Target, ribosome maturation factor RimM from Peptostreptococcaceae: MKSNKLRIGKIVNTHGLKGEVKVYPYTDYPERFKEIQYLYMENSDEKISVENVKISKNMVILKLSNILTIDDAEKNRNNYLFIDRDNARKLDEDEHLIADLIGCKVYDVSEKYIGVLEDVLQYSANDVYSIKSENGKTYLVPAIKKFVPVIDIDNKKIIIDPIEGMIE

Starting minibinder, 66 residues: SPEEEEKAKQERQEFREMIKVMAKQLKFSKETTDKILSRIDKFEGFITLGNFKEIWKLFAEARKAQ

Modelled complex:
Amino acid sequence: MKSNKLRIGKIVNTHGLKGEVKVYPYTDYPERFKEIQYLYMENSDEKISVENVKISKNMVILKLSNILTIDDAEKNRNNYLFIDRDNARKLDEDEHLIADLIGCKVYDVSEKYIGVLEDVLQYSANDVYSIKSENGKTYLVPAIKKFVPVIDIDNKKIIIDPIEGMIE
Amino acid sequence: SPEEEEKAKQERQEFREMIKVMAKQLKFSKETTDKILSRIDKFEGFITLGNFKEIWKLFAEARKAQ
Repeated sequence: MKSNKLRIGKIVNTHGLKGEVKVYPYTDYPERFKEIQYLYMENSDEKISVENVKISKNMVILKLSNILTIDDAEKNRNNYLFIDRDNARKLDEDEHLIADLIGCKVYDVSEKYIGVLEDVLQYSANDVYSIKSENGKTYLVPAIKKFVPVIDIDNKKIIIDPIEGMIE
Repeated sequence: SPEEEEKAKQERQEFREMIKVMAKQLKFSKETTDKILSRIDKFEGFITLGNFKEIWKLFAEARKAQ
């Protein structure tokens, strides 16, 4: 499969006068559409930005960057919508297994190597990452999006955005 | 609002628990840990980035003292 895309919905009708579209979702959890930044039309590799998402019962109302008018929306009726397979995994991976995290290489947002994730400290429903540097120091970073913007299990890579005192 | 204050209290309590776990991992004494927790107990409202920076500074100082 060249594109590695997954079907997520179908445009079934227009919505309003400003080019919004009503979409039948191919997921049991329509709220996931709110986490999609871009998608594709069938047979196209053009990334289309998702500008707004509204959920109505079992349907999704989308504002897409390439559909500006009600006429544009009607022309796209019955077209299928796709996302990258990698984005589907990100939407599903709000939680990570500790075994998958252990051993990941850790970098900061400037791509500076920090060390290796050696342990996960659990408190309540949240975690703290214990990172071992090359010089043997241990750094503790709360597993919060603000401080850990990227977790890439497939490449065994974690990106942190620390504050002063976390990496010293 | 009462609802916002309750959320803020919960956030401060979770922050406090995180710090206790971290202090235990770094093998801080009970005295050192209690000093840091007492500073957190003086925080008001939601935890801010400034609150994080203040506490991490205390952690760094405590690690040097060990």

The target's site combines strand residues, including Leu121, Tyr123, Val128, Leu140 and Pro142, with loops carrying Phe147, Ile163 and Met166. This largely nonpolar surface, which also holds acidic Glu118 and Asp119, meets the binder's first and third helices.

All structures and effects on binding are computed rather than measured. Each trial makes its swaps in the best binder so far, called the baseline.

## Trial 1

Would you expect Met18Gln/Gln25Glu to help this binder engage the target?

Prediction: No, it should hinder engagement greatly.

In the first helix, Met18 rests against the target's Tyr123, Val128 and Pro142, and Gln25 against its Leu121. The variant has no reliable placement, perhaps because added polarity and charge suit these neighbours poorly.

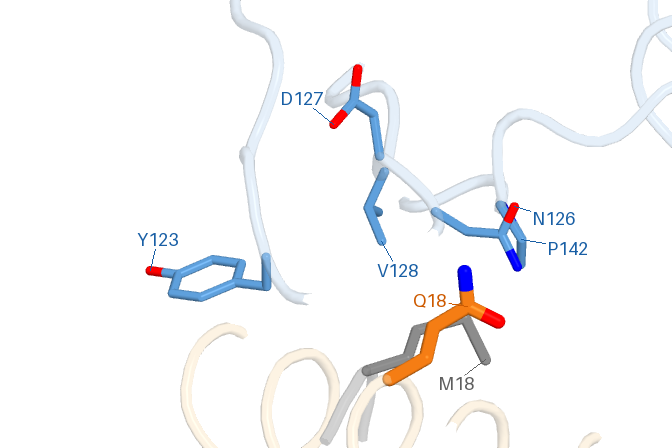
Met18Gln, old side chain gray and new orange, with target Tyr123, Val128 and Pro142 in blue. Throughout, dashed lines are the polar contacts of just the one model drawn; the text counts only contacts that most of the models share.

## Trial 2

Assume Val21Asp/Arg63His is introduced. Is binding predicted to drop?

Prediction: Yes, steeply.

Binder Val21 touches target Leu121 and Tyr123, while the third helix's Arg63 hydrogen-bonds to the backbone of target Thr138. No convincing complex emerges; burying a charge or shortening the hydrogen-bond donor could be responsible.

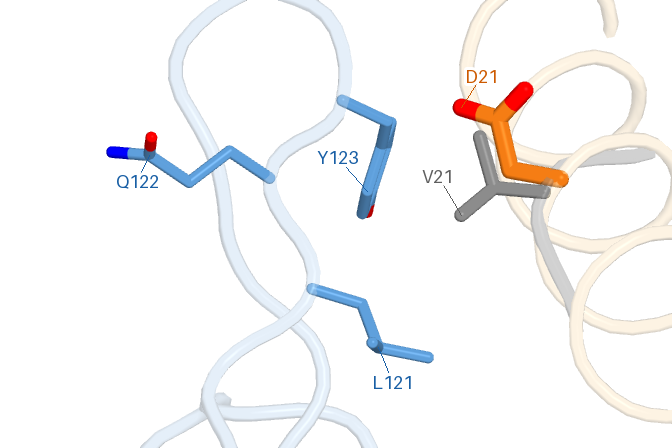
Val21Asp, overlaid on the baseline pose, near target Leu121 and Tyr123.

## Trial 3

Does Met18Val/Arg63Asn weaken or strengthen binding?

Prediction: It weakens binding.

Both side chains shorten, so they may no longer reach the target's Val128 patch and Thr138 backbone. The variant's pose is too uncertain to tell.

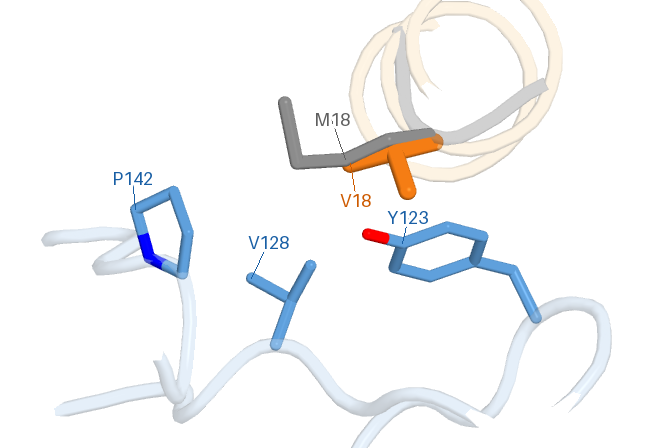
Met18Val, overlaid on the baseline pose, near target Tyr123, Val128 and Pro142.

## Trial 4

Where does Leu49Phe/Arg63Glu land relative to the baseline?

Prediction: Far below it.

The third helix's Leu49 only grazes target Phe147 and Ile163. The new contacts are unclear, but a ring may crowd that spot, and glutamate cannot donate arginine's hydrogen bond.

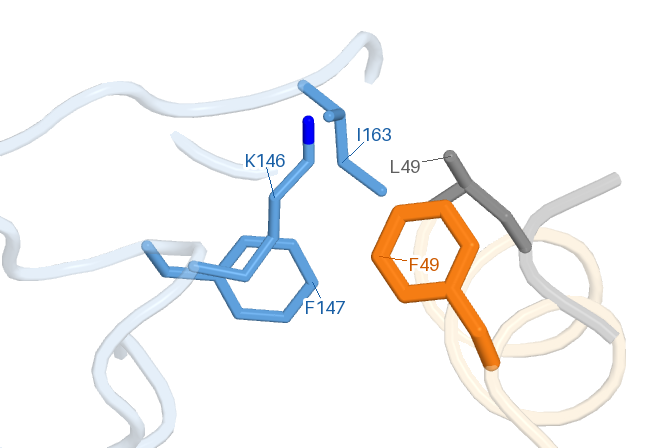
Leu49Phe with target Lys146, Phe147 and Ile163.

## Trial 5

Should we expect Phe52Met/Trp56Val to leave binding intact, or change it?

Prediction: Change it, much for the worse.

In the third helix, Phe52 meets target Phe147, and Trp56 covers target Pro142, Gly165 and Met166. Removing both aromatics probably sacrifices broad packing surfaces, and the binder finds no clear seat.

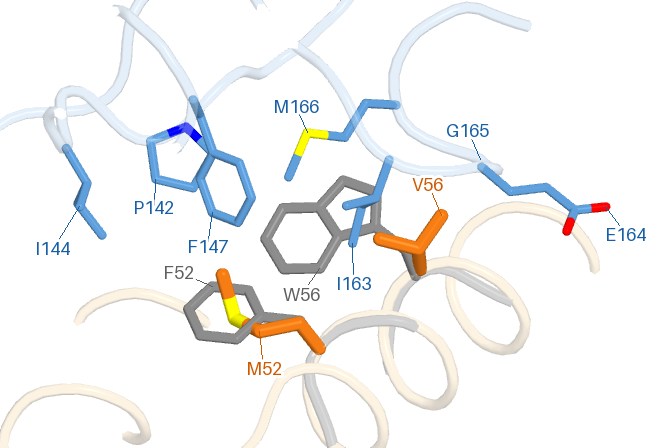
Phe52Met/Trp56Val, overlaid on the baseline pose, near target Pro142, Phe147 and Met166.

## Trial 6

Can you tell me where Phe52Met/Lys53Asp stands in binding the target?

Prediction: Behind the baseline.

Binder Lys53 lies against target Ile163, probably through its hydrocarbon stem, which aspartate largely lacks. The ring at 52 goes too, and without a dependable pose neither swap can be singled out.

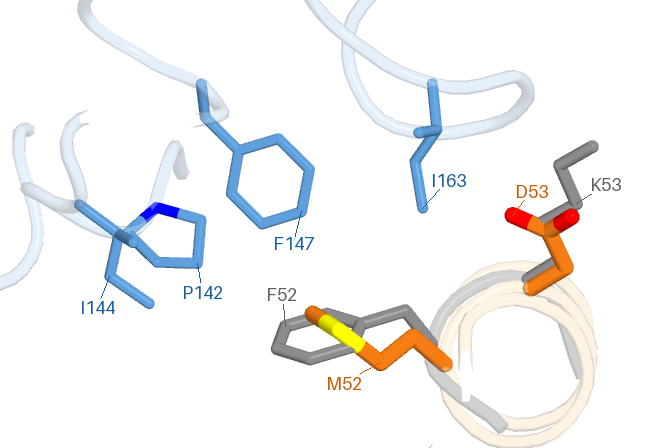
Phe52Met/Lys53Asp, overlaid on the baseline pose, near target Phe147 and Ile163.

## Trial 7

Would you expect Glu17Val/Gln25Met to help engagement?

Prediction: No, it should hinder it.

The first helix's Glu17 brushes target Tyr123 and Ser124. Methionine at 25 looks compatible with target Leu121, yet the variant docks uncertainly, and the contacts offer no explanation.

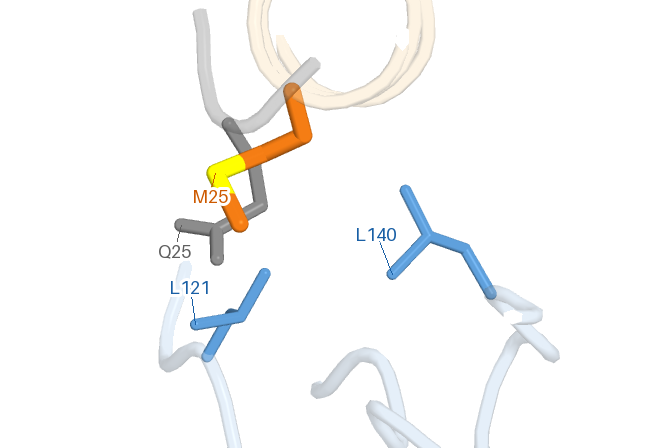
Gln25Met with target Leu121 and Leu140.

## Trial 8

Assume Glu5Asn/Met22Ile is introduced. Is binding predicted to drop?

Prediction: No, it stays about level.

Binder position 5 makes no lasting contact either way. At 22, in the first helix, isoleucine keeps methionine's contacts with target Val128 and Leu140, suggesting that either fits. The baseline remains the starting design.

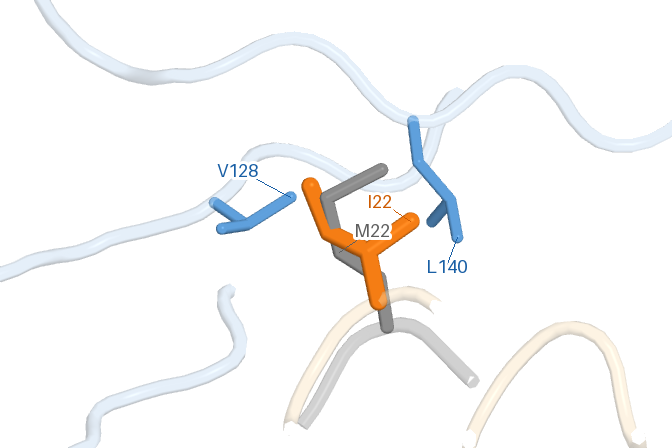
Met22Ile with target Val128 and Leu140.

## Trial 9

Does Met18Ser/Gln25His weaken or strengthen binding?

Prediction: It weakens binding sharply.

No trustworthy pose results. Small, polar serine probably cannot cover the target's Tyr123, Val128 and Pro142 as methionine does, though histidine beside target Leu121 may share the blame.

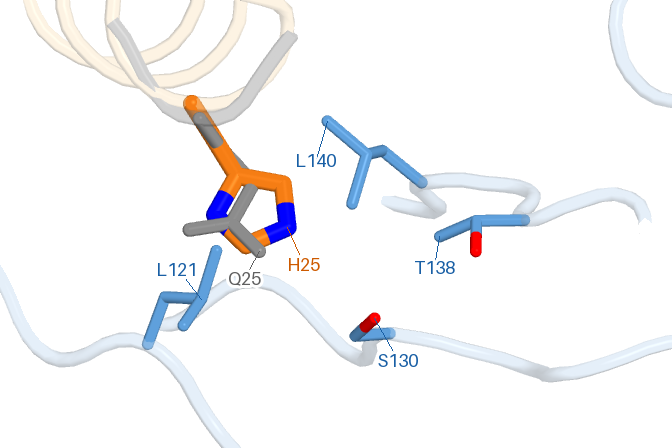
Gln25His with target Leu121 and Leu140.

## Trial 10

Where does Met22Leu/Phe52Val land relative to the baseline?

Prediction: Far below it.

Both positions stay nonpolar, so shape may matter. The placement is unresolved, but valine could fall short of target Phe147, and leucine could fit target Val128 and Leu140 differently.

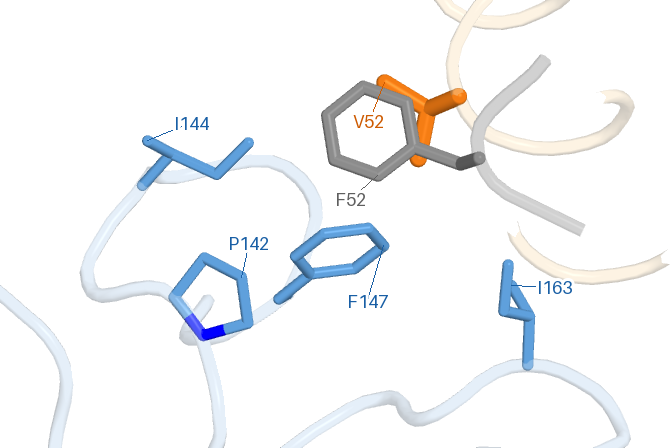
Phe52Val with target Pro142 and Phe147.

## Trial 11

Should we expect Glu14Lys/Glu17Val to leave binding intact, or change it?

Prediction: Leave it roughly intact.

Binder position 14 trades a glancing touch on target Tyr123 for packing against Ala125, position 17 loses its faint contacts, and binder Leu49 gains target Lys146. Neither swap is kept. Valine's apparent harmlessness at 17 casts suspicion on Gln25Met in trial 7.

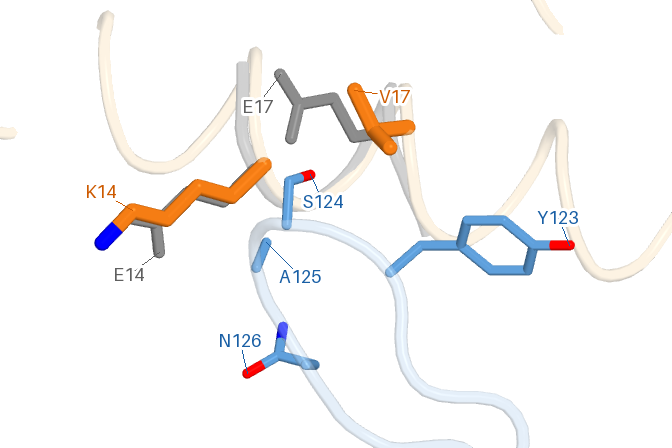
Glu14Lys/Glu17Val with target Tyr123, Ser124 and Ala125.

## Trial 12

Can you tell me where Leu26Phe/Phe52Val stands in binding the target?

Prediction: Behind the baseline.

The first helix's Leu26 meets target Leu140, where phenylalanine may be too bulky. Once again, a variant lacking the ring at 52 cannot be placed securely.

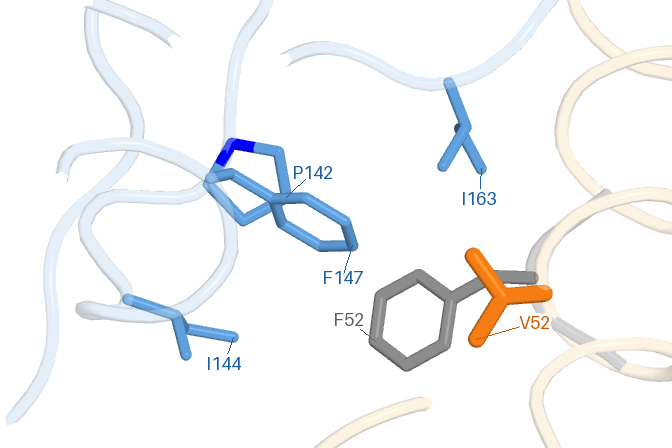
Phe52Val, overlaid on the baseline pose, near target Pro142 and Phe147.

## Trial 13

Would you expect Met22Ile/Trp56Phe to help engagement?

Prediction: No, it should hinder it.

Met22Ile is tolerated in trial 8, making Trp56Phe the likelier cause. The pose is doubtful, but a smaller ring plausibly covers less of target Pro142, Gly165 and Met166.

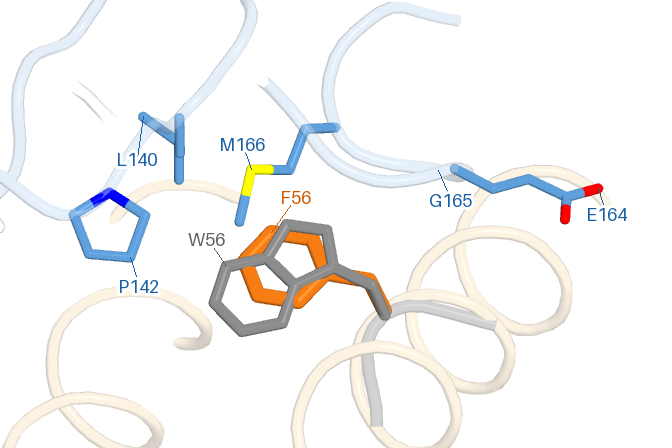
Trp56Phe, overlaid on the baseline pose, near target Pro142, Gly165 and Met166.

## Trial 14

Assume Met22Ile/Phe52Tyr is introduced. Is binding predicted to drop?

Prediction: No, it rises greatly, and this becomes the baseline.

Binder Ile22 retains target Val128 and Leu140, and Tyr52 retains target Phe147. Elsewhere, binder Glu6 gains a salt bridge to target Lys22, and binder Gln10 meets target Val12 and Tyr24. Comparison with trial 8 points to tyrosine, which keeps the ring and adds a hydroxyl, although its unchanged contact does not explain the gain.

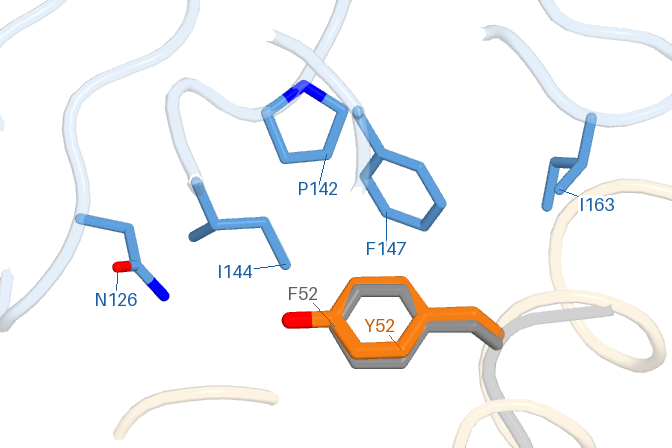
Phe52Tyr, with the old binder overlaid on the new pose, near target Pro142 and Phe147.

## Trial 15

Does Leu26Glu/Trp56Tyr weaken or strengthen binding?

Prediction: It weakens binding severely.

Charged Glu26 gives up the binder's contact with the nonpolar side chain of target Leu140 at that position. Binder Tyr56 hydrogen-bonds to Leu140's backbone and touches target Ile163, Gly165 and Met166, but loses Pro142. The contacts of binder Glu6 and Gln10 also vanish. New hydrogen bonds apparently do not repay the lost packing.

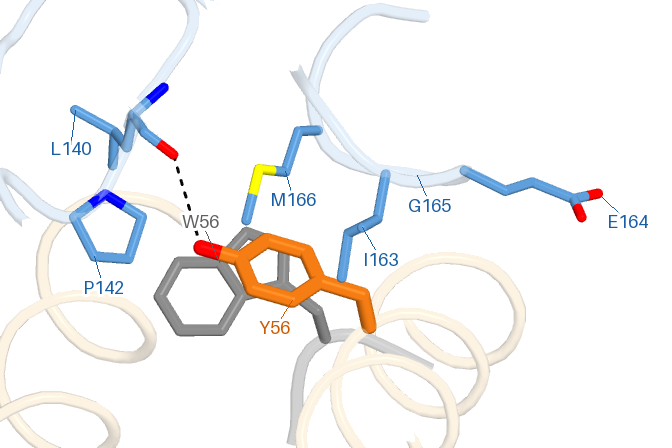
Trp56Tyr with target Leu140, Pro142 and Met166.

## Trial 16

Where does Gln10Glu/Gln25Lys land relative to the baseline?

Prediction: Above it, and both swaps carry forward.

Binder Lys25 still leans on target Leu121 and, while leaving Leu140, forms salt bridges with target Glu118 and Asp119. A hydrocarbon stem with a positive tip suits this mixed surface. Binder position 10 loses its contacts, and Glu6 and Glu14 lose target Lys22 and Tyr26 respectively, so lysine is a plausible but unisolated contributor.

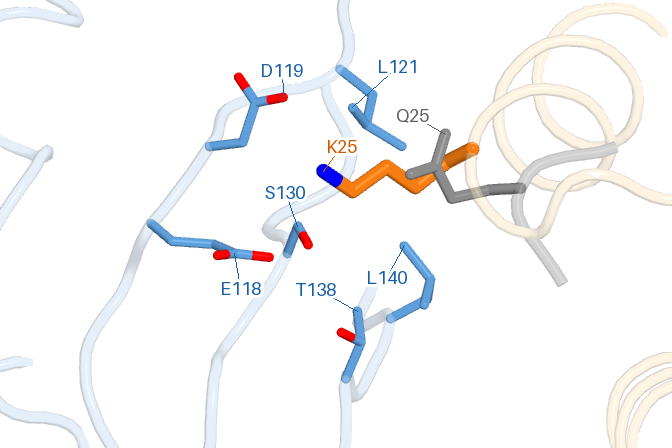
Gln25Lys with target Glu118, Asp119 and Leu121.

## Trial 17

Should we expect Ile22Trp/Leu49Tyr to leave binding intact, or change it?

Prediction: Change it, much for the worse.

Binder Ile22 sits against target Val128 and Leu140, and Leu49 now against target Phe147 and Ile163. Large rings may overfill either spot, and no credible arrangement emerges.

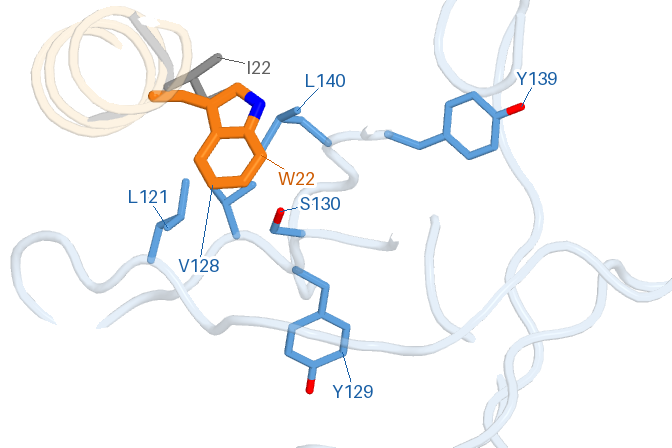
Ile22Trp, overlaid on the baseline pose, near target Val128 and Leu140.

## Trial 18

Can you tell me where Lys20Glu/Phe59Ile stands in binding the target?

Prediction: Ahead of the baseline, which it replaces.

Neither position, in the first and third helices respectively, steadily touches the target before or after. Binder Glu17 takes over from Glu14 in hydrogen-bonding to target Ser124, while Glu14 settles against target Ala125. The helices may adjust subtly, but the contacts leave the cause open.

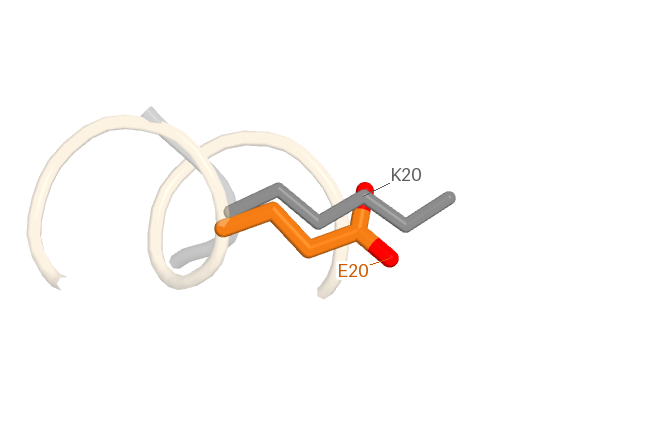
Lys20Glu, with no target residue close enough to draw.

## Trial 19

Would you expect Glu17Phe/Lys53Phe to help engagement?

Prediction: No, it should hinder it greatly.

Binder Phe53 keeps target Ile163 and adds Phe147, but position 17 loses target Tyr123 and the Ser124 hydrogen bond. The pose shifts, separating binder Met18 from target Val128 and Pro142, and binder Ile22 from Val128. These losses probably outweigh the local gain.

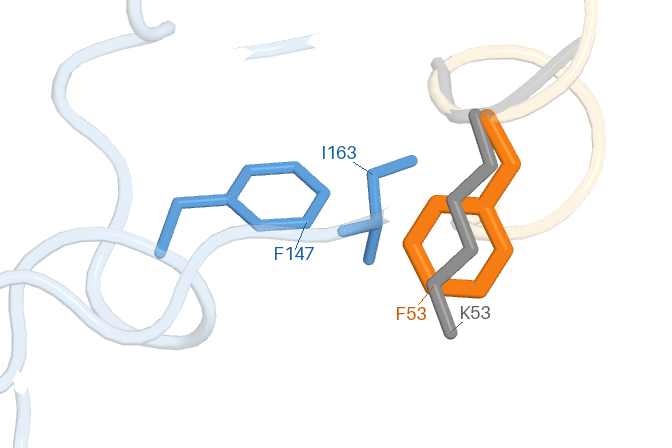
Lys53Phe, with the old binder overlaid on the new pose, near target Phe147 and Ile163.

## What the target wants

The best design comes from trial 18 and carries Gln10Glu/Lys20Glu/Met22Ile/Gln25Lys/Phe52Tyr/Phe59Ile. It is predicted to bind far better than the start, with a confidently modelled interface.

Final sequence: SPEEEEKAKEERQEFREMIEVIAKKLKFSKETTDKILSRIDKFEGFITLGNYKEIWKLIAEARKAQ

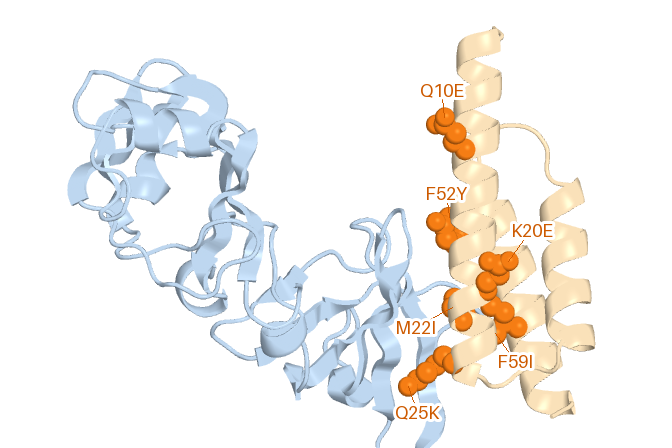
The final complex, target pale blue and binder pale orange, with side chains that differ from the start as orange spheres.

On the binder's first helix, the predictions favor a nonpolar face of Met18, Val21, Ile22 (or methionine) and Leu26 over the target's Tyr123, Val128, Leu140 and Pro142. Polar partners flank it: binder Lys25 pairs with target Glu118 and Asp119, and binder Glu17 with target Ser124.

On the third helix, they favor tyrosine at 52 against target Pro142 and Phe147, and tryptophan at 56 against target Pro142 and Met166, with a hydrogen bond to the Leu140 backbone. Binder Leu49 and Lys53 supply hydrocarbon packing against the loops, while Arg63 reaches the backbone of target Thr138.

Because the swaps come in pairs, lessons about single positions remain inferences. The predictions argue against shortening the binder's Met18 or Arg63, putting acids on its nonpolar face, removing the ring at 52, shrinking Trp56, or crowding positions 22 and 49 with aromatics.